# Reading a Minibinder Interface, Replacement by Replacement

The target is the putative Se/S carrier protein-like domain-containing protein from Lachnospiraceae, or possibly one domain of it.

Target sequence: MREKSWKYIVTFHTTTAAMAFEKLCEAKAVPGRLIPVPKEISSGCGLAWCVDFESANLIDDLIREENPSYNSADKVWH

Starting minibinder: DEEEERRRLASLEQFQNDLTIVWRKEYPNARVEIADEDDDGYEILLRAEDENGNVLAYYLAEYDEDGEFVGMGQQ

Backbone model:
């Protein structure tokens, strides 16, 4: 059984957008990994970027600086 | 079982296609291939290469015993 904690979860409209987001995070050393979108969240594709909530401002800074394609970014108990 | 394997293979094919699209924006002839897998098919290594065979990235795709996707990240 996986131990839950607060996460910051980014969702996307397409799987291509999710993969591009992962590539961008890797290039900028922003933490996280792709996961199946949690069933509590509605999105346009089945992939989401998941990072510990302690790193949420790194995600927000990346989004502000790079303006990637994404759907939503939310704090989630996961 | 065979349905579990179909789910896994379909998911891997989708990742392979999407990653190829993403990498070809910078490397027009990039290819993404399955490079390795464990005995059970739960951990699959994908490799993106440029046209000369130089490695651009490795990705580890993880699946559960039902063939459902668990997560993926660059190595």
């Amino acid at each position: 059984m996986r131990e839950k904690s607060w996460k910051y979860i980014v969702t996307f409209h397409t799987t291509t957008a999710a993969m591009a987001f992962e590539k961008l995070c890797e290039a900028k050393a922003v933490p996280g990994r792709l996961i199946p979108v949690p069933k509590e969240i509605s999105s346009g594709c089945g992939l989401a970027w998941c990072v510990d909530f302690e790193s949420a401002n790194l995600i927000d800074d990346l989004i502000r600086e790079e303006n990637p394609s994404y759907n939503s970014a939310d704090k989630v108990w996961h | 079982d065979e349905e579990e394997e179909r789910r896994r293979l379909a998911s891997l094919e989708q990742f392979q296609n999407d990653l190829t699209i993403v990498w070809r924006k910078e490397y027009p002839n990039a290819r993404v291939e399955i490079a390795d897998e464990d005995d059970d098919g739960y951990e699959i290594l994908l490799r993106a290469e440029d046209e000369n065979g130089n490695v651009l990235a490795y990705y580890l795709a993880e699946y559960d015993e039902d063939g459902e996707f668990v997560g993926m990240g660059q190595q």

All structures and outcomes here are computed predictions, not measurements.

## The binder's first helix and fourth strand

In the binder's first helix, V22 rests against target M19, A20 and K23, and W23 also leans on K23. Is the candidate V22T/W23L predicted to bind worse than the starting design, our running best?

Result: Yes, it is predicted to bind far worse, and it cannot be placed reliably on the target. Lost nonpolar surface is a plausible cause, but the effects of the two replacements cannot be separated.

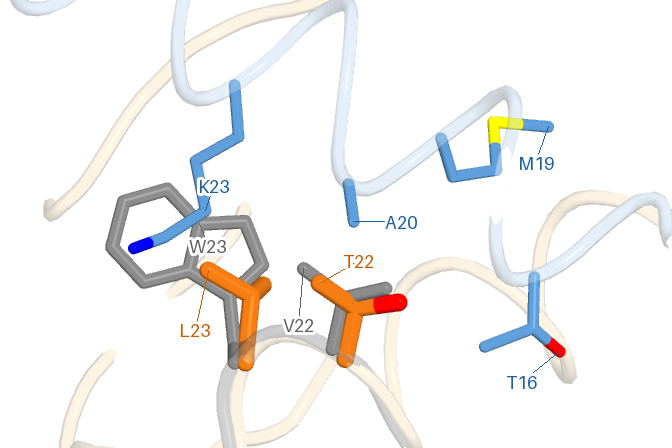
V22T/W23L laid onto the earlier pose, with old side chains gray, new ones orange, and target T16, M19, A20 and K23 blue. Dashes in these pictures mark polar contacts in a single prediction; the text counts only contacts that most of the models share.

Binder M72, in the fourth strand, touches target M19, as V22 does, and forms a backbone-to-backbone hydrogen bond with target L34. How would binding shift if the binder took on V22Y/M72D?

Result: It would likely weaken greatly, with no dependable binding arrangement. A charge beside the target's methionine may be costly, and the tyrosine's own effect is unknown.

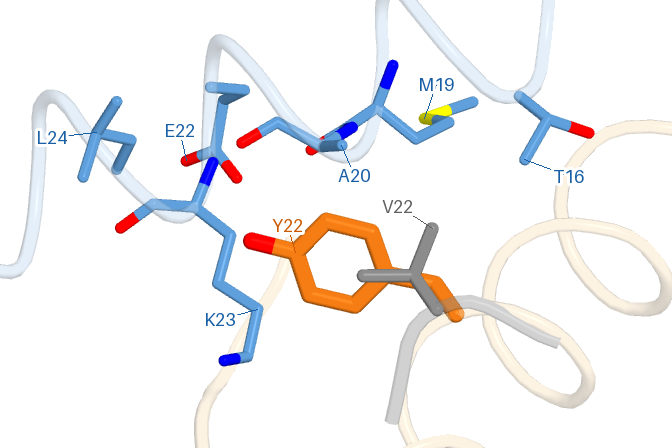
V22Y laid onto the earlier pose, near target M19, A20 and K23.

M72F replaces only that flexible methionine beside target M19, and keeps the position hydrophobic. How does it alter the interaction?

Result: The predicted interaction is sharply diminished, and the binder's placement becomes uncertain. Hydrophobicity alone seems insufficient: a rigid ring may not fit where methionine can bend.

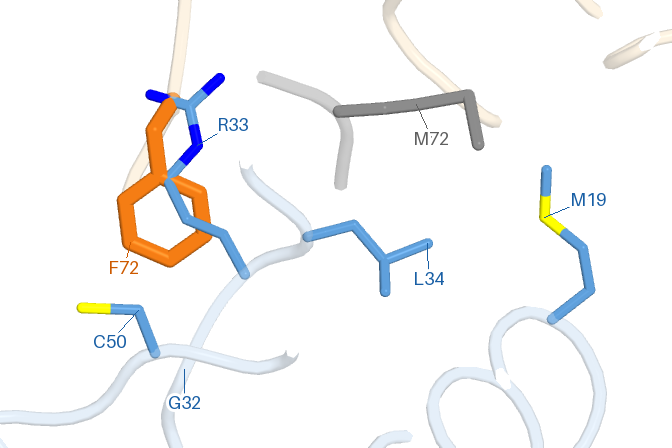
M72F laid onto the earlier pose, near target M19, R33 and L34.

## The loop and its neighboring strands

Binder F69 reaches from a loop to target I35, P36 and L47. Suppose F69I were introduced. What would happen to binding?

Result: It would probably weaken severely, and no convincing complex emerges. Isoleucine is shorter and branches near the backbone, so it may fail to cover this nonpolar patch.

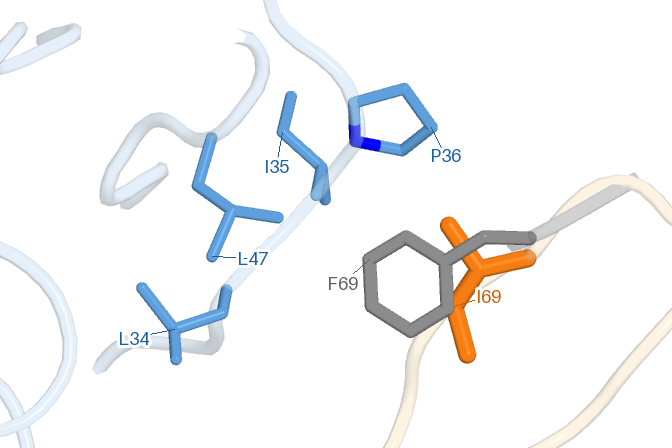
F69I laid onto the earlier pose, near target I35, P36 and L47.

In the binder's third strand, E62 forms a salt bridge with target R33. In the fourth, Q74 hydrogen-bonds to target E22 through both backbone and side chain, and lies against target E26. Is E62Y/Q74H expected to bind worse than the running best?

Result: Yes, predicted binding is far worse, with no trustworthy placement. Tyrosine cannot supply a negative charge for the target's arginine, which may explain the loss, though the histidine could contribute.

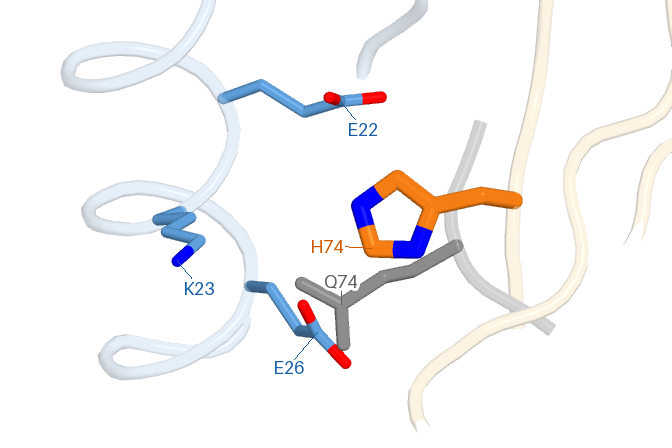
Q74H with target E22, K23 and E26.

## Around target M19 and L47

From the binder's first helix, F15 touches both target M19 and L47. How would binding shift with F15D?

Result: It would likely weaken a great deal, leaving the complex poorly defined. Aspartate probably pays heavily for shedding water beside two nonpolar side chains that cannot balance its charge.

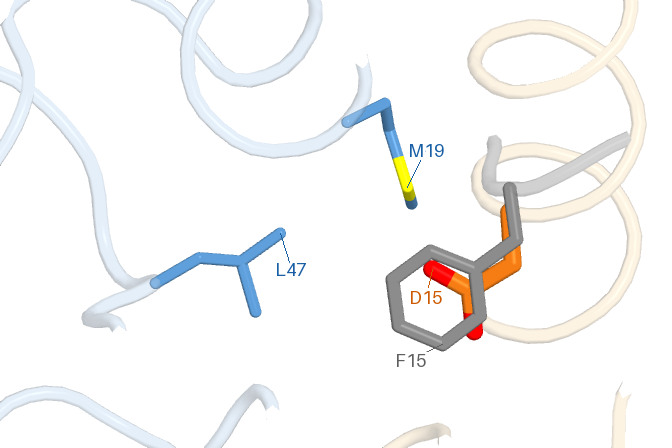
F15D laid onto the earlier pose, near target M19 and L47.

One helical turn along, binder L19 also meets target M19. How does L19G alter the interaction?

Result: The predicted interaction is diminished, and the candidate has no reliable position on the target. Glycine removes the contacting side chain and tends to loosen helices, and either effect could be responsible.

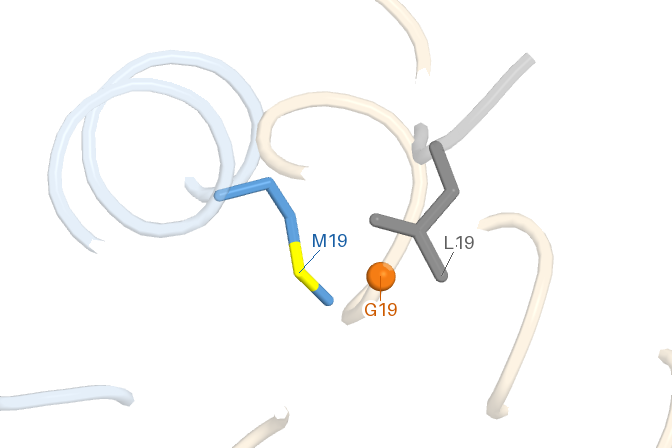
L19G laid onto the earlier pose, beside target M19.

Return to binder F69 and its patch of target I35, P36 and L47. Suppose F69L were introduced, branching farther from the backbone than isoleucine. What would happen to binding?

Result: It would probably weaken greatly, again without a credible placement. Two aliphatic replacements now fare alike, suggesting that this site needs the ring's size or flat face. Aromatic rings often sit favorably against proline.

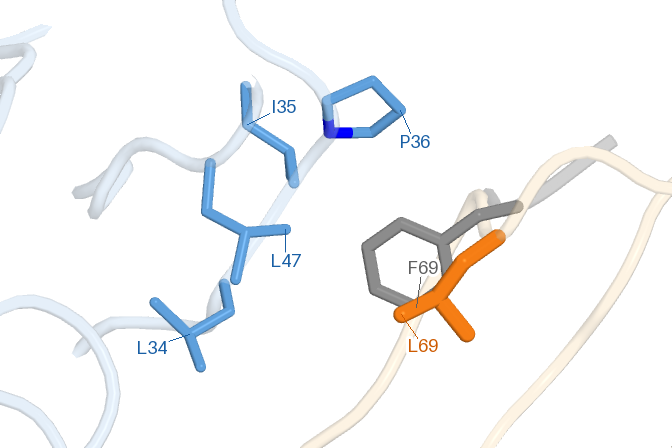
F69L laid onto the earlier pose, near target I35, P36 and L47.

Binder M72, which contacts target M19 and L34, has so far become aspartate only alongside V22Y. How would binding shift with M72D alone?

Result: It would likely weaken drastically, and no clear binding arrangement appears. Aspartate is short, charged and poorly suited to strands, so it probably cannot reproduce methionine's fit. Since it does this much harm alone, the earlier pair tells us little about tyrosine.

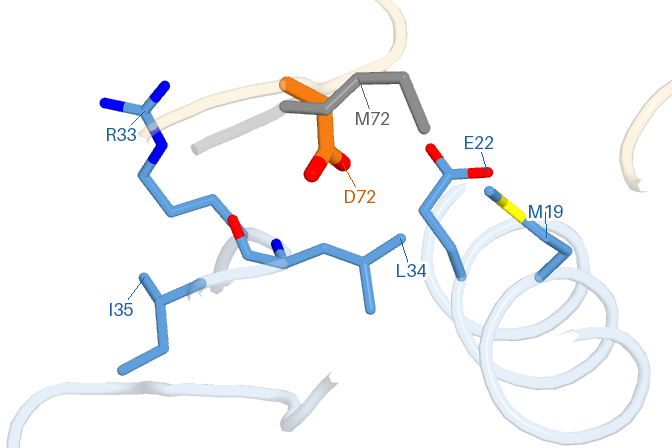
M72D laid onto the earlier pose, near target M19, E22 and L34.

## The helix face and the strand edge

Binder V22 sits against target M19, A20 and K23, while V70, in the fourth strand, only grazes target L34, I35 and P36. How does V22Q/V70P alter the interaction?

Result: The predicted interaction is greatly diminished, and its geometry is uncertain. Glutamine brings a polar group to a largely nonpolar contact, and proline may distort the strand that bonds to the target. Either could explain the outcome.

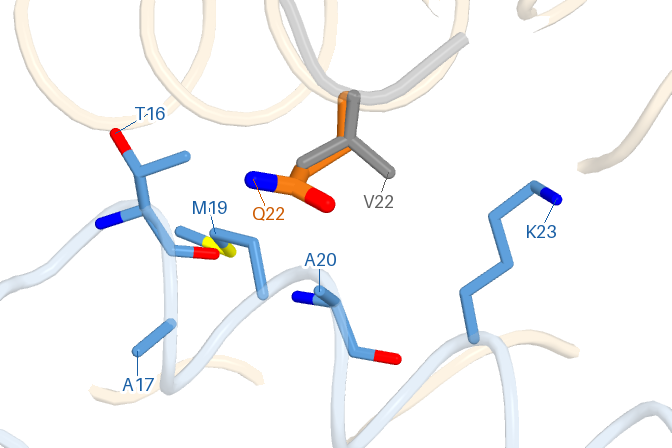
V22Q laid onto the earlier pose, near target M19, A20 and K23.

Take that same binder valine, facing target M19, A20 and K23. Suppose V22F were introduced alone. What would happen to binding?

Result: It would likely improve, and this candidate becomes the running best. F22 touches the same target residues, and its larger ring probably covers them more fully. Nearby, binder D18 gains contact with target M19 but loses its hydrogen bond to target T15. Binder F15 and Y59 lose their packing against target M19 and E22, respectively.

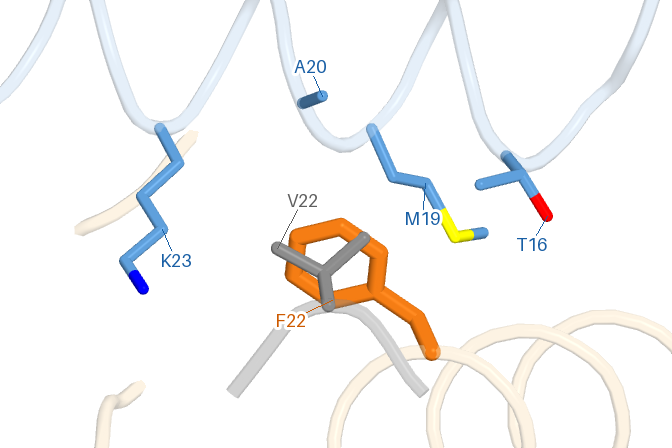
V22F with target T16, M19, A20 and K23.

With V22F carried forward, binder W23 leans on target K23, and G71 in the fourth strand lightly brushes target R33, L34 and I35. Is W23D/G71W predicted to bind worse than the running best?

Result: Yes, modelled binding is far worse. The binder sits differently, and neither new residue keeps a consistent target contact. Tryptophan may crowd the strand edge, while aspartate, despite complementing lysine's charge, gives up a broad packing surface.

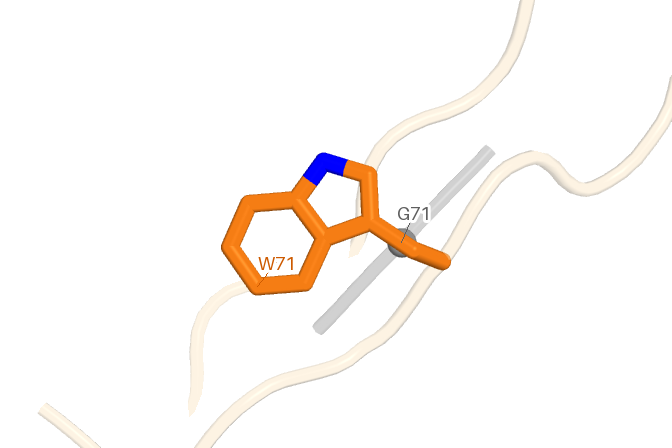
G71W with the old binder laid onto the new pose and no target residue close enough to draw.

The binder's own E26, in the first helix, forms a salt bridge with target K23. How would binding shift if the binder took on E26Q?

Result: It would likely weaken sharply. Q26 makes only glancing contact with that lysine, and binder Q74 loses its packing against target E22. Glutamine has nearly the shape of glutamate, so charge seems to be what matters here.

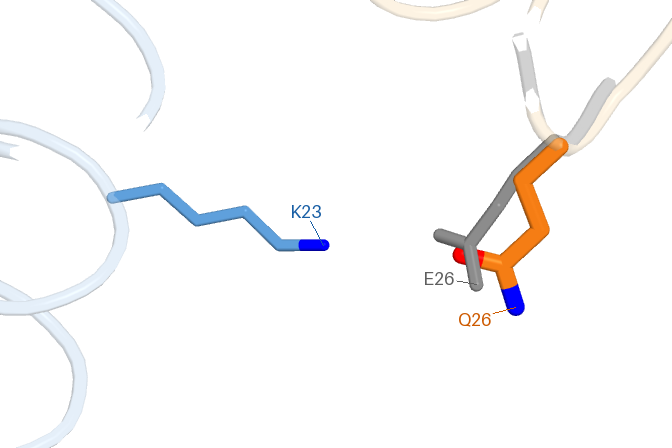
E26Q with target K23.

## The sheet and its surroundings

Binder A61, in the third strand, makes no consistent contact with the target. How does A61V alter the interaction?

Result: The predicted interaction is enhanced, and A61V joins V22F in the running best. V61 has no regular target contact either, but binder M72 now nestles against target L34. Direct contacts do not explain the gain; valine favors strands and may steady the binder's sheet.

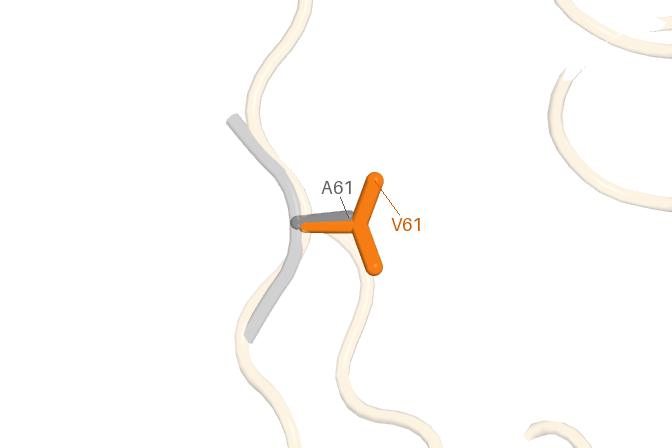
A61V, with no target residue close enough to draw.

In this running best, binder V70 skims target R33, L34, I35 and P36. Suppose V70F were introduced. What would happen to binding?

Result: It would probably weaken, so valine stays. F70 reaches target R2, and binder G71 gains a backbone hydrogen bond to target R33. These additions leave the decline unexplained: more contacts need not mean a better design.

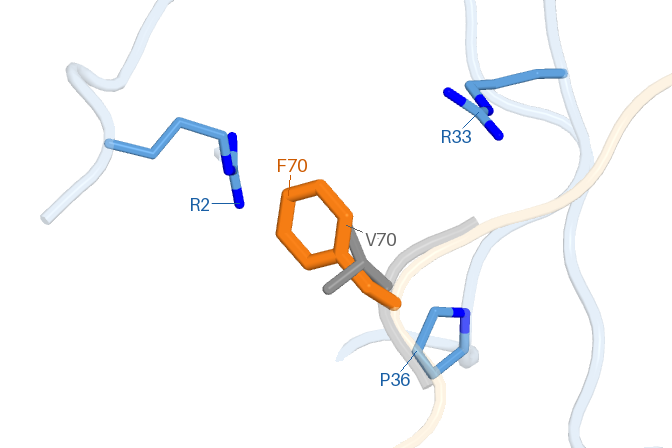
V70F with target R2, R33 and P36.

Binder F15 now rests on target L47. Binder Q74 lies against target E22 and E26, hydrogen-bonding to E22 through backbone and side chain. Is F15I/Q74L expected to bind worse than the running best?

Result: No, it is predicted to bind better, and both replacements are kept. I15 only brushes target M19. L74 loses the side-chain hydrogen bond but keeps the backbone one and still lies against both glutamates, perhaps along their nonpolar stems.

Elsewhere, binder F22 and K25 gain contact with target T16, and the backbone of G71 bonds to target R33. Binder F69 loses its packing against target I35, and binder E26 loses its salt bridge to target K23. The gain may reflect a resettling of the interface, and neither replacement can take the credit alone.

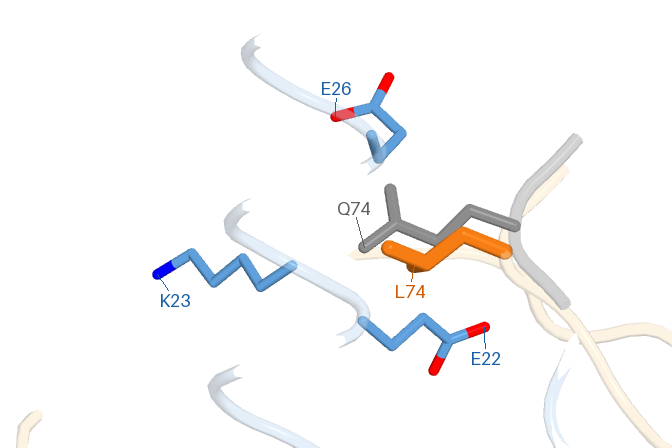
Q74L with target E22, K23 and E26.

## What the target wants from a binder

The best design overall carries F15I/V22F/A61V/Q74L. It is predicted to bind far better than the start, with a confidently modelled interface.

Final minibinder: DEEEERRRLASLEQIQNDLTIFWRKEYPNARVEIADEDDDGYEILLRAEDENGNVLAYYLVEYDEDGEFVGMGLQ

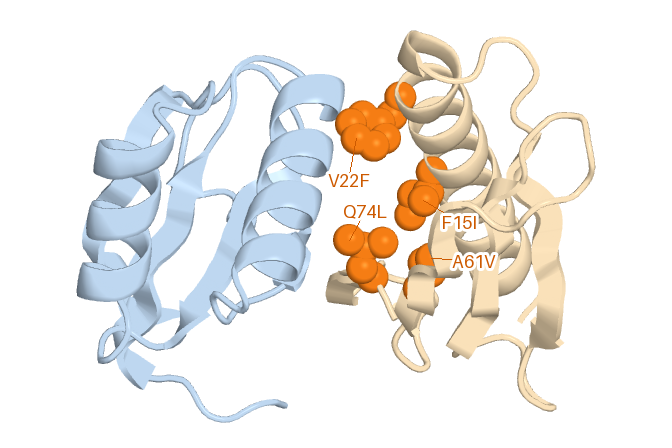
The final complex, with the target pale blue, the binder pale orange, and side chains that differ from the start as orange spheres.

On the binder's helix, the predictions favor a nonpolar face over target M19, A20 and K23: leucine at 19, phenylalanine at 22 and probably tryptophan at 23, which is only ever replaced as part of a pair. Position 15 accepts isoleucine, at least alongside leucine at 74. Glutamate is favored over glutamine at 26, although the final design does without its salt bridge.

On the binder's sheet and loop, they favor phenylalanine at 69 against target P36 and L47, flexible methionine at 72, and valine at 61 as indirect support. The backbones of binder residues 71, 72 and 74 hydrogen-bond to target R33, L34 and E22, respectively. Keeping glycine at 71 and an acid at 62, opposite target R33, looks prudent, though neither is tested alone.

The predictions disfavor aspartate at binder positions 15 and 72, glycine at 19, isoleucine or leucine at 69, and phenylalanine at 70 or 72. They reward nonpolar side chains shaped for their particular sites, since the same ring that helps at 22 hurts at both of those strand positions.